The starting design is an antibody Fv that sits against a helix and a neighbouring loop of its target, a thioredoxin-like fold domain-containing protein from Chloroflexota. Nothing here was measured: every structure and every effect on binding is a computed prediction.

Target sequence: MLQVKILALKKPQRYAVRRTLLAAYQQLQKEAMLPPLQIEEYTTSTEIMRYTPVTVYPSLVINERLVCVGRFPKKEEVLSWLREAVEALTATIQPFHR

Starting design: VH: QVQLKESGPGLVAPSQSLSITCTVSGFSLTSYYVNWVRQPPGKGLEWLGMISKSGNTYYNSALKSRLSISKDNSKSQVFLKMNSLHTDDTARYYCARRNGLVLDYWGQGTTLTVSS VL: DIQMTQSPASLSASVGETVTITCRASGNIEGILAWYQQKQGKSPQLLVYYATSLLDGVPSRFSGSGSGTQYSLKINSLQPEDFGSYYCQHSYNTPYTFGGGTKLEIK

Binder residues carry H: for the heavy chain or L: for the light, target residues have no prefix, and numbering is sequential along each chain. On the helix, H:Tyr33 hydrogen-bonds to Glu87 and lies against it and Thr90. H:Lys53 forms a salt bridge with Glu87, H:Arg98 hydrogen-bonds to Thr90, and H:Leu101 rests on Leu89. On the loop, Met33 is surrounded by H:Asn99, H:Val102, H:Asp104, L:Leu46, L:Tyr49, L:Tyr50 and L:Leu55, with H:Asn99 and L:Tyr50 hydrogen-bonding to its backbone. Each design is compared with the parent sequence, the best one up to that point.

The first design, H:Y33F, removes the hydroxyl from the CDR-H1 tyrosine that bonds to Glu87 and leans on Thr90. The swap is predicted to weaken binding. No reliable placement of the Fv emerges, but since phenylalanine keeps the ring, the missing hydrogen bond is the likely cause.

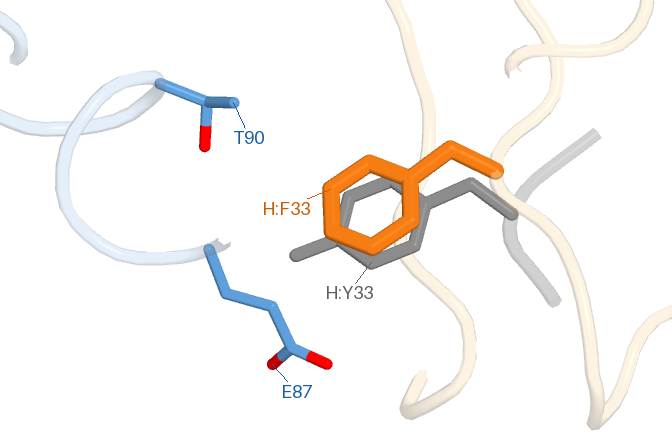
H:Y33F is shown with the old side chain in gray, the new one in orange, and target residues Glu87 and Thr90 in blue. In every panel, a dashed line is a polar contact in that particular model; the text goes by what most predictions agree on, which may be fewer bonds.

H:Y58H/H:G100W/L:L55Y alters a tyrosine that grazes Thr90 and Ala91, a glycine that grazes Met33, and a leucine set against Met33. Predicted affinity decreases sharply, and the binding arrangement becomes uncertain. Two larger aromatic side chains may crowd the space around Met33.

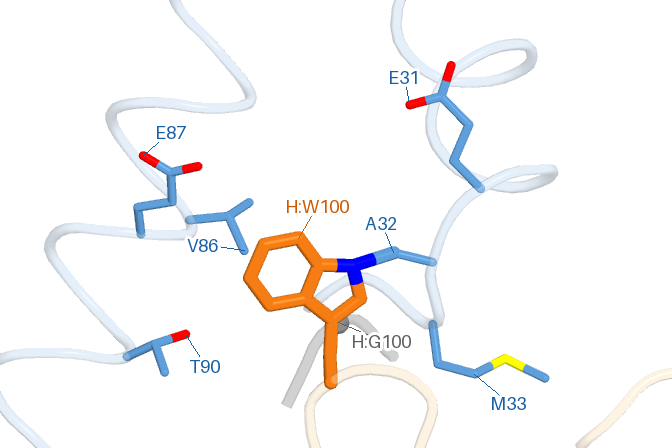
H:G100W is shown among target residues including Met33, Val86, Glu87 and Thr90.

In H:L101D/L:Y92D/L:N93H, the leucine on Leu89 changes along with two CDR-L3 residues that lightly touch Leu89 and Ile93, respectively. The result is a large predicted loss, with no dependable contacts to inspect. Two carboxylates near the nonpolar Leu89 would plausibly be costly to strip of water, though the swaps cannot be judged separately.

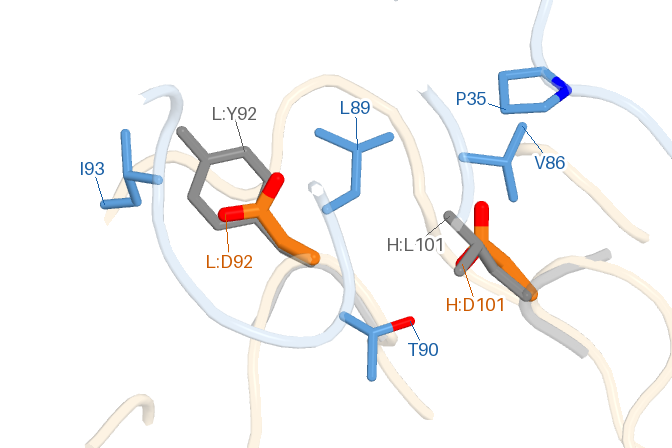
H:L101D/L:Y92D is overlaid on the parent's pose, near target Val86, Leu89, Thr90 and Ile93.

H:Y58W/H:L101I/L:Y50F enlarges the ring near Thr90 and Ala91, reshapes the side chain on Leu89, and removes the hydroxyl of a tyrosine that lies along Met33 to Pro36. Predicted affinity is much lower, and the Fv cannot be placed with confidence. Phenylalanine cannot keep the hydrogen bond to the Met33 backbone, which may contribute, as may a poorer fit of the β-branched isoleucine.

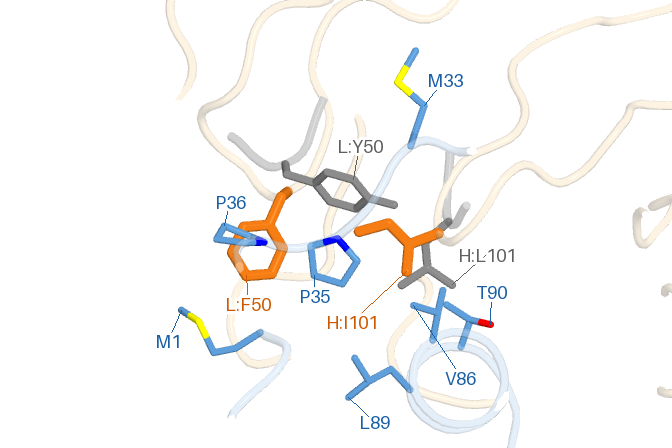
L:Y50F/H:L101I appears with target Met33, Pro35, Pro36 and Leu89.

H:G100W on its own replaces the CDR-H3 glycine at the edge of Met33. Predicted affinity decreases, though less than when this swap came with two others. The pose is unresolved; the indole may be too bulky for the space between the target's loop and helix.

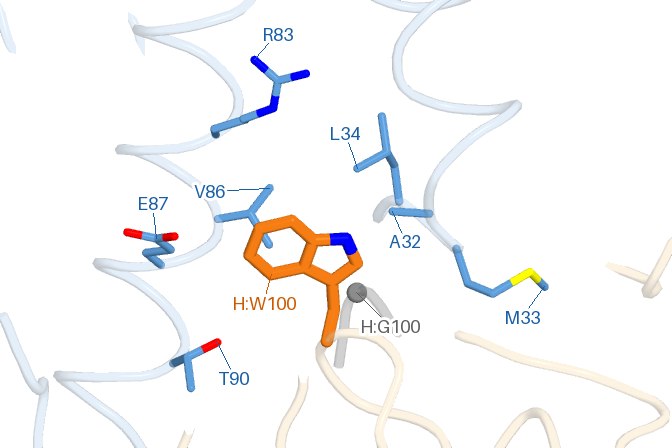
H:G100W is drawn with target Ala32 to Leu34, Arg83, Val86, Glu87 and Thr90.

H:Y32F/L:I32G/L:Y50F changes residues in slight contact with Glu31 and Met1, together with the tyrosine bonded to the Met33 backbone. It is predicted to weaken binding greatly and gives no trustworthy pose. Both designs lacking the L:Tyr50 hydroxyl thus fare badly, which suggests that its bond matters, although neither isolates it.

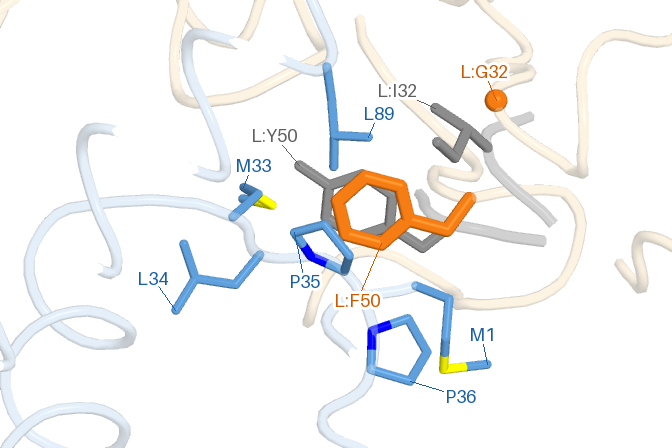
L:Y50F/L:I32G is shown beside target Met1, Met33 to Pro36, and Leu89.

H:Y58F/L:I32P/L:Y92F concerns three rim residues, which skim Thr90 and Ala91, Met1, and Leu89, respectively. A large predicted loss follows, and the complex is poorly defined. Such faint contacts do not explain it, though proline might distort the CDR-L1 backbone.

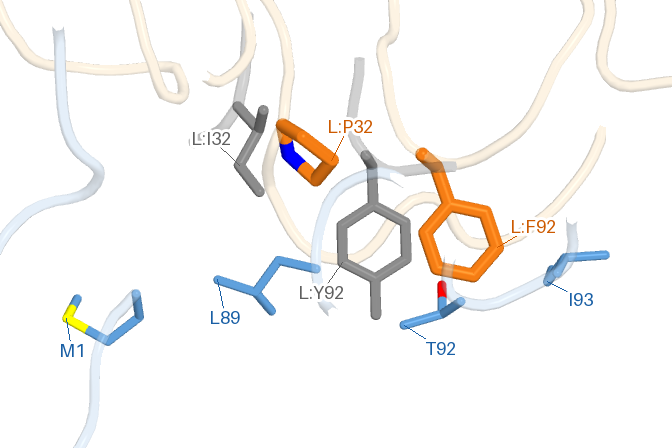
L:Y92F/L:I32P appears with target Met1, Leu89, Thr92 and Ile93.

In H:G100V/L:E30N/L:T94N, the old residues just reach Met33, Met1 and Thr90, respectively. Predicted affinity increases, and this design becomes the parent sequence. H:Val100 now presses against Val86, while L:Asn30 stays marginal at Met1 and L:Asn94 brushes Thr92 to Gln94. H:Arg98 loses its hydrogen bond to Thr90. The new hydrophobic contact is the likeliest benefit, with valine perhaps fitting where tryptophan could not, but the light-chain swaps may share the credit.

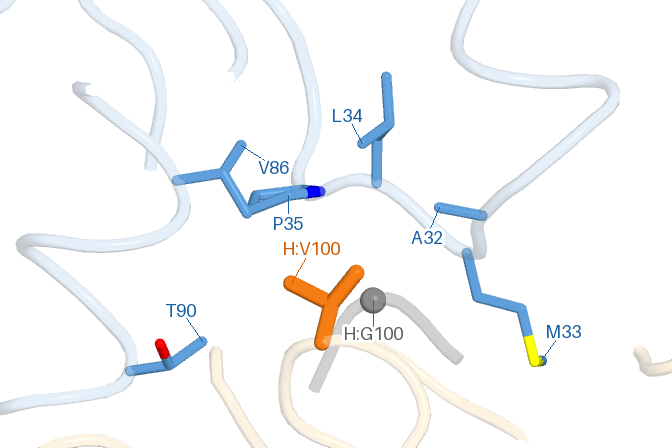
H:G100V is drawn with target Ala32 to Pro35, Val86 and Thr90.

H:Y59K/H:R98S/L:N94A replaces a tyrosine with no consistent target contact, the arginine still lying against Thr90, and the asparagine near Thr92 to Gln94. Predicted affinity is far lower, and no clear binding mode remains. Serine may be too short to cover Thr90 or to support CDR-H3 as arginine does, although the other swaps could also contribute.

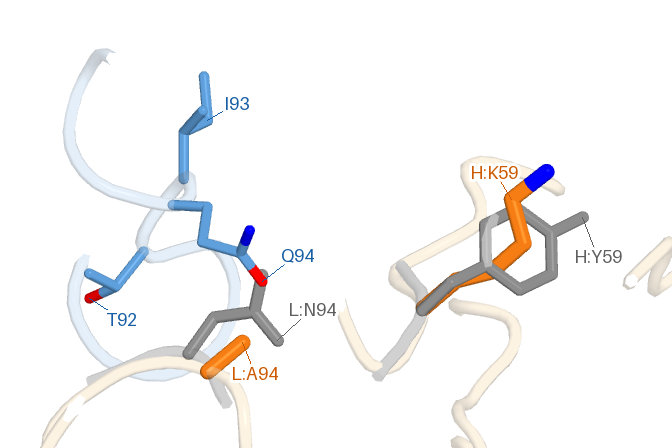
L:N94A/H:Y59K is overlaid on the parent's pose, with target Thr92, Ile93 and Gln94.

H:Y33R/H:M50R/L:Y49F changes the tyrosine bonded to Glu87, a methionine grazing Thr90, and a framework tyrosine against Met33. The combination is predicted to weaken binding. Yet H:Arg33 forms a salt bridge with Glu87 and a hydrogen bond to Thr90, H:Arg50 skims Thr90 and Ala91, and L:Phe49 stays on Met33. These contacts do not account for the result; gathering two more positive charges near H:Lys53 and H:Arg98 may cost more than the new bonds return.

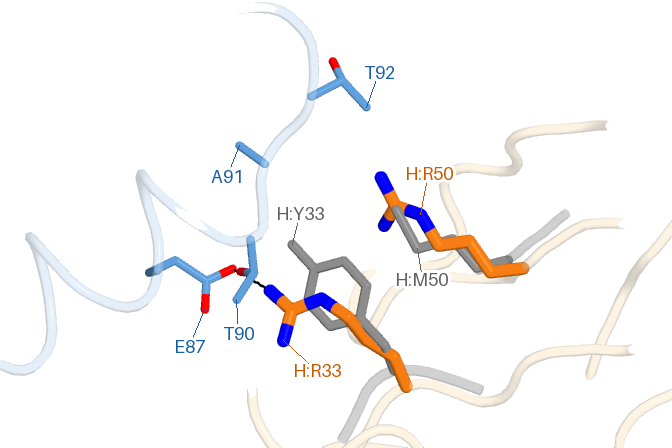
H:Y33R/H:M50R is shown with target Glu87, Thr90, Ala91 and Thr92.

H:Y33F is next made in the current parent sequence, where the tyrosine still bonds to Glu87 and rests on Thr90. There is a predicted loss. H:Phe33 gives up both contacts and only brushes Ile93, while H:Lys64 picks up a contact with Phe96. The same result in two backgrounds suggests that the hydroxyl anchors the ring to the helix.

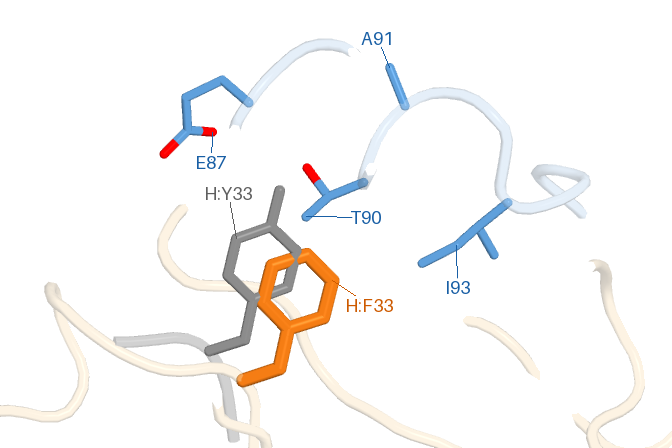
H:Y33F appears with target Glu87, Thr90, Ala91 and Ile93.

H:Y58D puts a small acidic residue in place of the CDR-H2 tyrosine, which in this parent lies against Ile93. The swap is predicted to strengthen binding and is carried forward. H:Asp58 has no persistent target contact, but H:Tyr33 now reaches Ala91 and L:Tyr96 hydrogen-bonds to Thr92. Removing the ring, which all earlier replacements here kept in some form, may let the end of the helix settle closer.

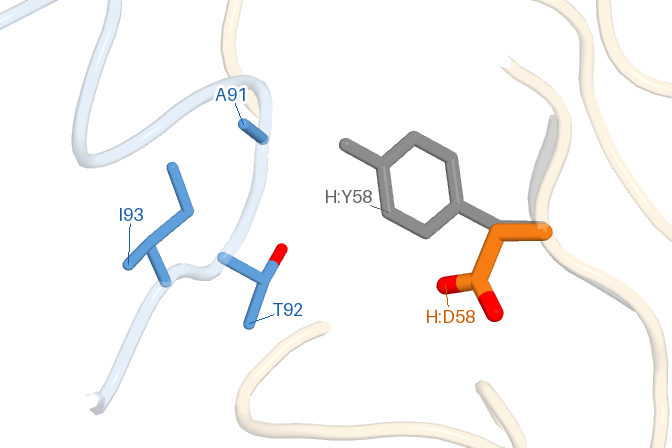
H:Y58D is drawn beside target Ala91, Thr92 and Ile93.

H:Y32F/L:Y49L/L:Y92F replaces three tyrosines: one at the edge of Glu31, one against Met33, and one skimming Thr92 and Gln94. Predicted affinity is higher, and all three swaps enter the parent sequence. L:Leu49 keeps the Met33 contact, H:Phe32 has no lasting contact, and L:Phe92 just reaches Thr92. Leucine may fit the flexible, nonpolar methionine more comfortably, but the contacts change too little to identify a cause.

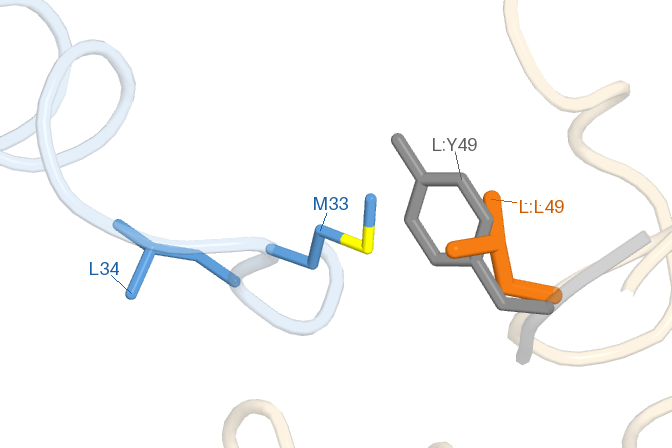
L:Y49L is shown with target Met33 and Leu34.

H:D58Y/L:L49Y/L:N94T restores three starting residues; of those replaced, only L:Leu49, on Met33, holds a steady contact. Predicted affinity decreases greatly. The Fv shifts, and although L:Tyr49 and L:Leu46 meet Met33 and L:Thr94 grazes Gln94, H:Tyr33 loses its hold on Glu87 and Ala91. H:Tyr58 finds no stable partner. These positions probably influence how the Fv is seated, consistent with the earlier effect of H:Y58D alone.

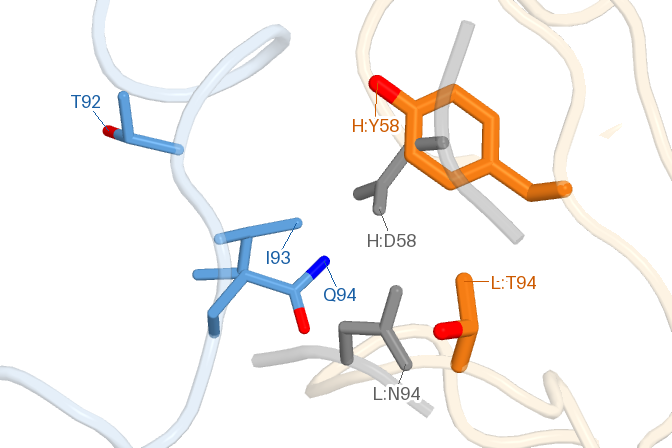
H:D58Y/L:N94T appears with target Thr92, Ile93 and Gln94.

H:N99T/H:V100I/L:N94Y changes the asparagine bonded to the Met33 backbone, the valine now between Met33 and Val86, and an asparagine without a regular partner. The design shows a large predicted loss, and its contacts cannot be assigned reliably. Threonine may fail to reach the backbone, and isoleucine may overfill the valine's space, but neither idea is tested alone.

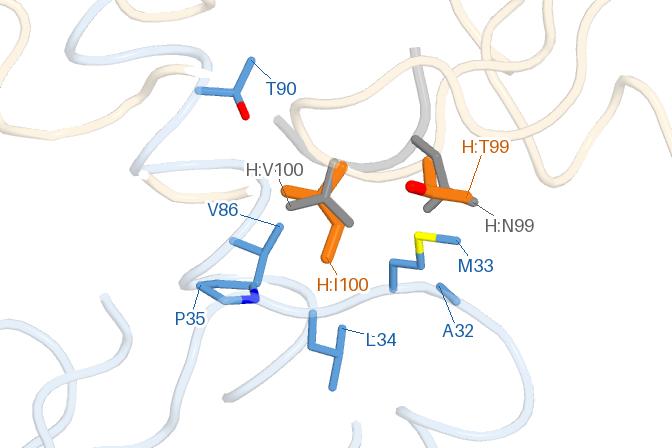
H:V100I/H:N99T is drawn with target Ala32 to Pro35, Val86 and Thr90.

H:K53R/L:L55Y/L:N94P replaces the lysine paired with Glu87, a leucine now only grazing Met33, and the same unengaged asparagine. It is predicted to weaken binding substantially. H:Arg53 keeps the salt bridge, L:Tyr55 meets Met33, L:Pro94 meets Thr92, H:Val100 reaches Ala32, and L:Tyr96 bonds to the Thr90 backbone. However, H:Arg98 loses the bond it makes to that backbone in the parent, and H:Tyr33 leaves Ala91. The added contacts may come at the expense of the heavy chain's fit, though this hardly explains the size of the effect.

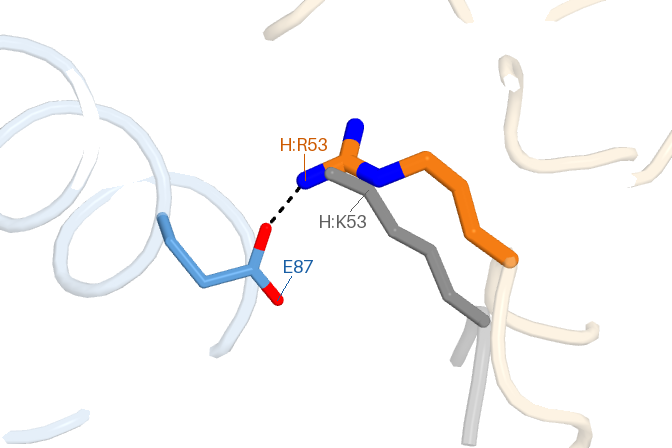
H:K53R is shown with target Glu87.

H:L101G removes the side chain that rests on Leu89. Predicted affinity is far lower, and the Fv has no well-defined position. Here the effect belongs to one swap, which probably both removes a hydrophobic contact and loosens CDR-H3. The poor showing of the designs with aspartate or isoleucine here also fits a preference for leucine.

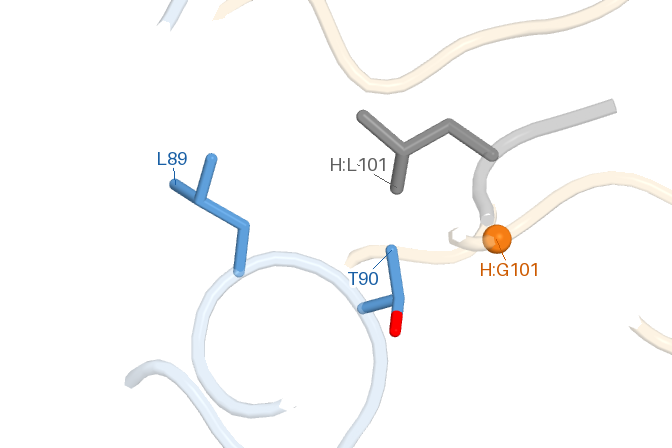
H:L101G appears beside target Leu89 and Thr90.

The best design overall is H:Y32F/H:Y58D/H:G100V/L:E30N/L:Y49L/L:Y92F/L:T94N. Its predicted affinity is much higher than that of the starting design, and its interface is modelled with moderate confidence.

Final design: VH: QVQLKESGPGLVAPSQSLSITCTVSGFSLTSFYVNWVRQPPGKGLEWLGMISKSGNTDYNSALKSRLSISKDNSKSQVFLKMNSLHTDDTARYYCARRNVLVLDYWGQGTTLTVSS VL: DIQMTQSPASLSASVGETVTITCRASGNINGILAWYQQKQGKSPQLLVLYATSLLDGVPSRFSGSGSGTQYSLKINSLQPEDFGSYYCQHSFNNPYTFGGGTKLEIK

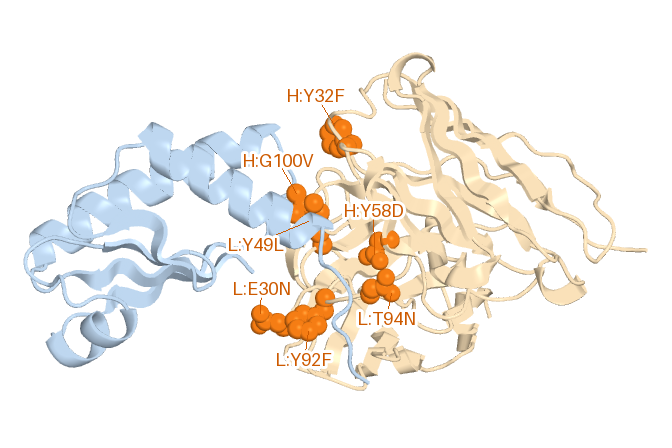
The final complex is shown with the target in pale blue, the binder in pale orange, and side chains that differ from the start as orange spheres.

The predictions favor a binder that holds the target's helix and its Met33 loop together. On the helix, the clearest preferences are tyrosine at H:33, whose hydroxyl bonds to Glu87, and leucine at H:101 against Leu89, both supported by single swaps. H:Lys53 adds a positive charge opposite Glu87, and H:Arg98 a hydrogen bond to the Thr90 backbone. On the loop, the favored arrangement has H:Asn99 and L:Tyr50 bonding to the Met33 backbone while H:Val102, H:Asp104 and L:Leu49 enclose the residue, and a compact hydrophobic valine at H:100 spans the gap to Val86. These latter roles rest on modelled contacts and combined swaps, so they are less certain.

At the rim, the predictions prefer a small aspartate to tyrosine at H:58, even though it makes no steady contact. They disfavor tryptophan at H:100, removal of the H:101 side chain and loss of the H:Tyr33 hydroxyl. More tentatively, they argue against losing the L:Tyr50 hydroxyl, placing acidic groups by Leu89, clustering arginines over the helix, or putting tyrosine at L:55. Added contacts alone do not raise predicted affinity; the favored designs keep their polar bonds to Glu87 and the Met33 backbone, with closely fitting nonpolar side chains between them.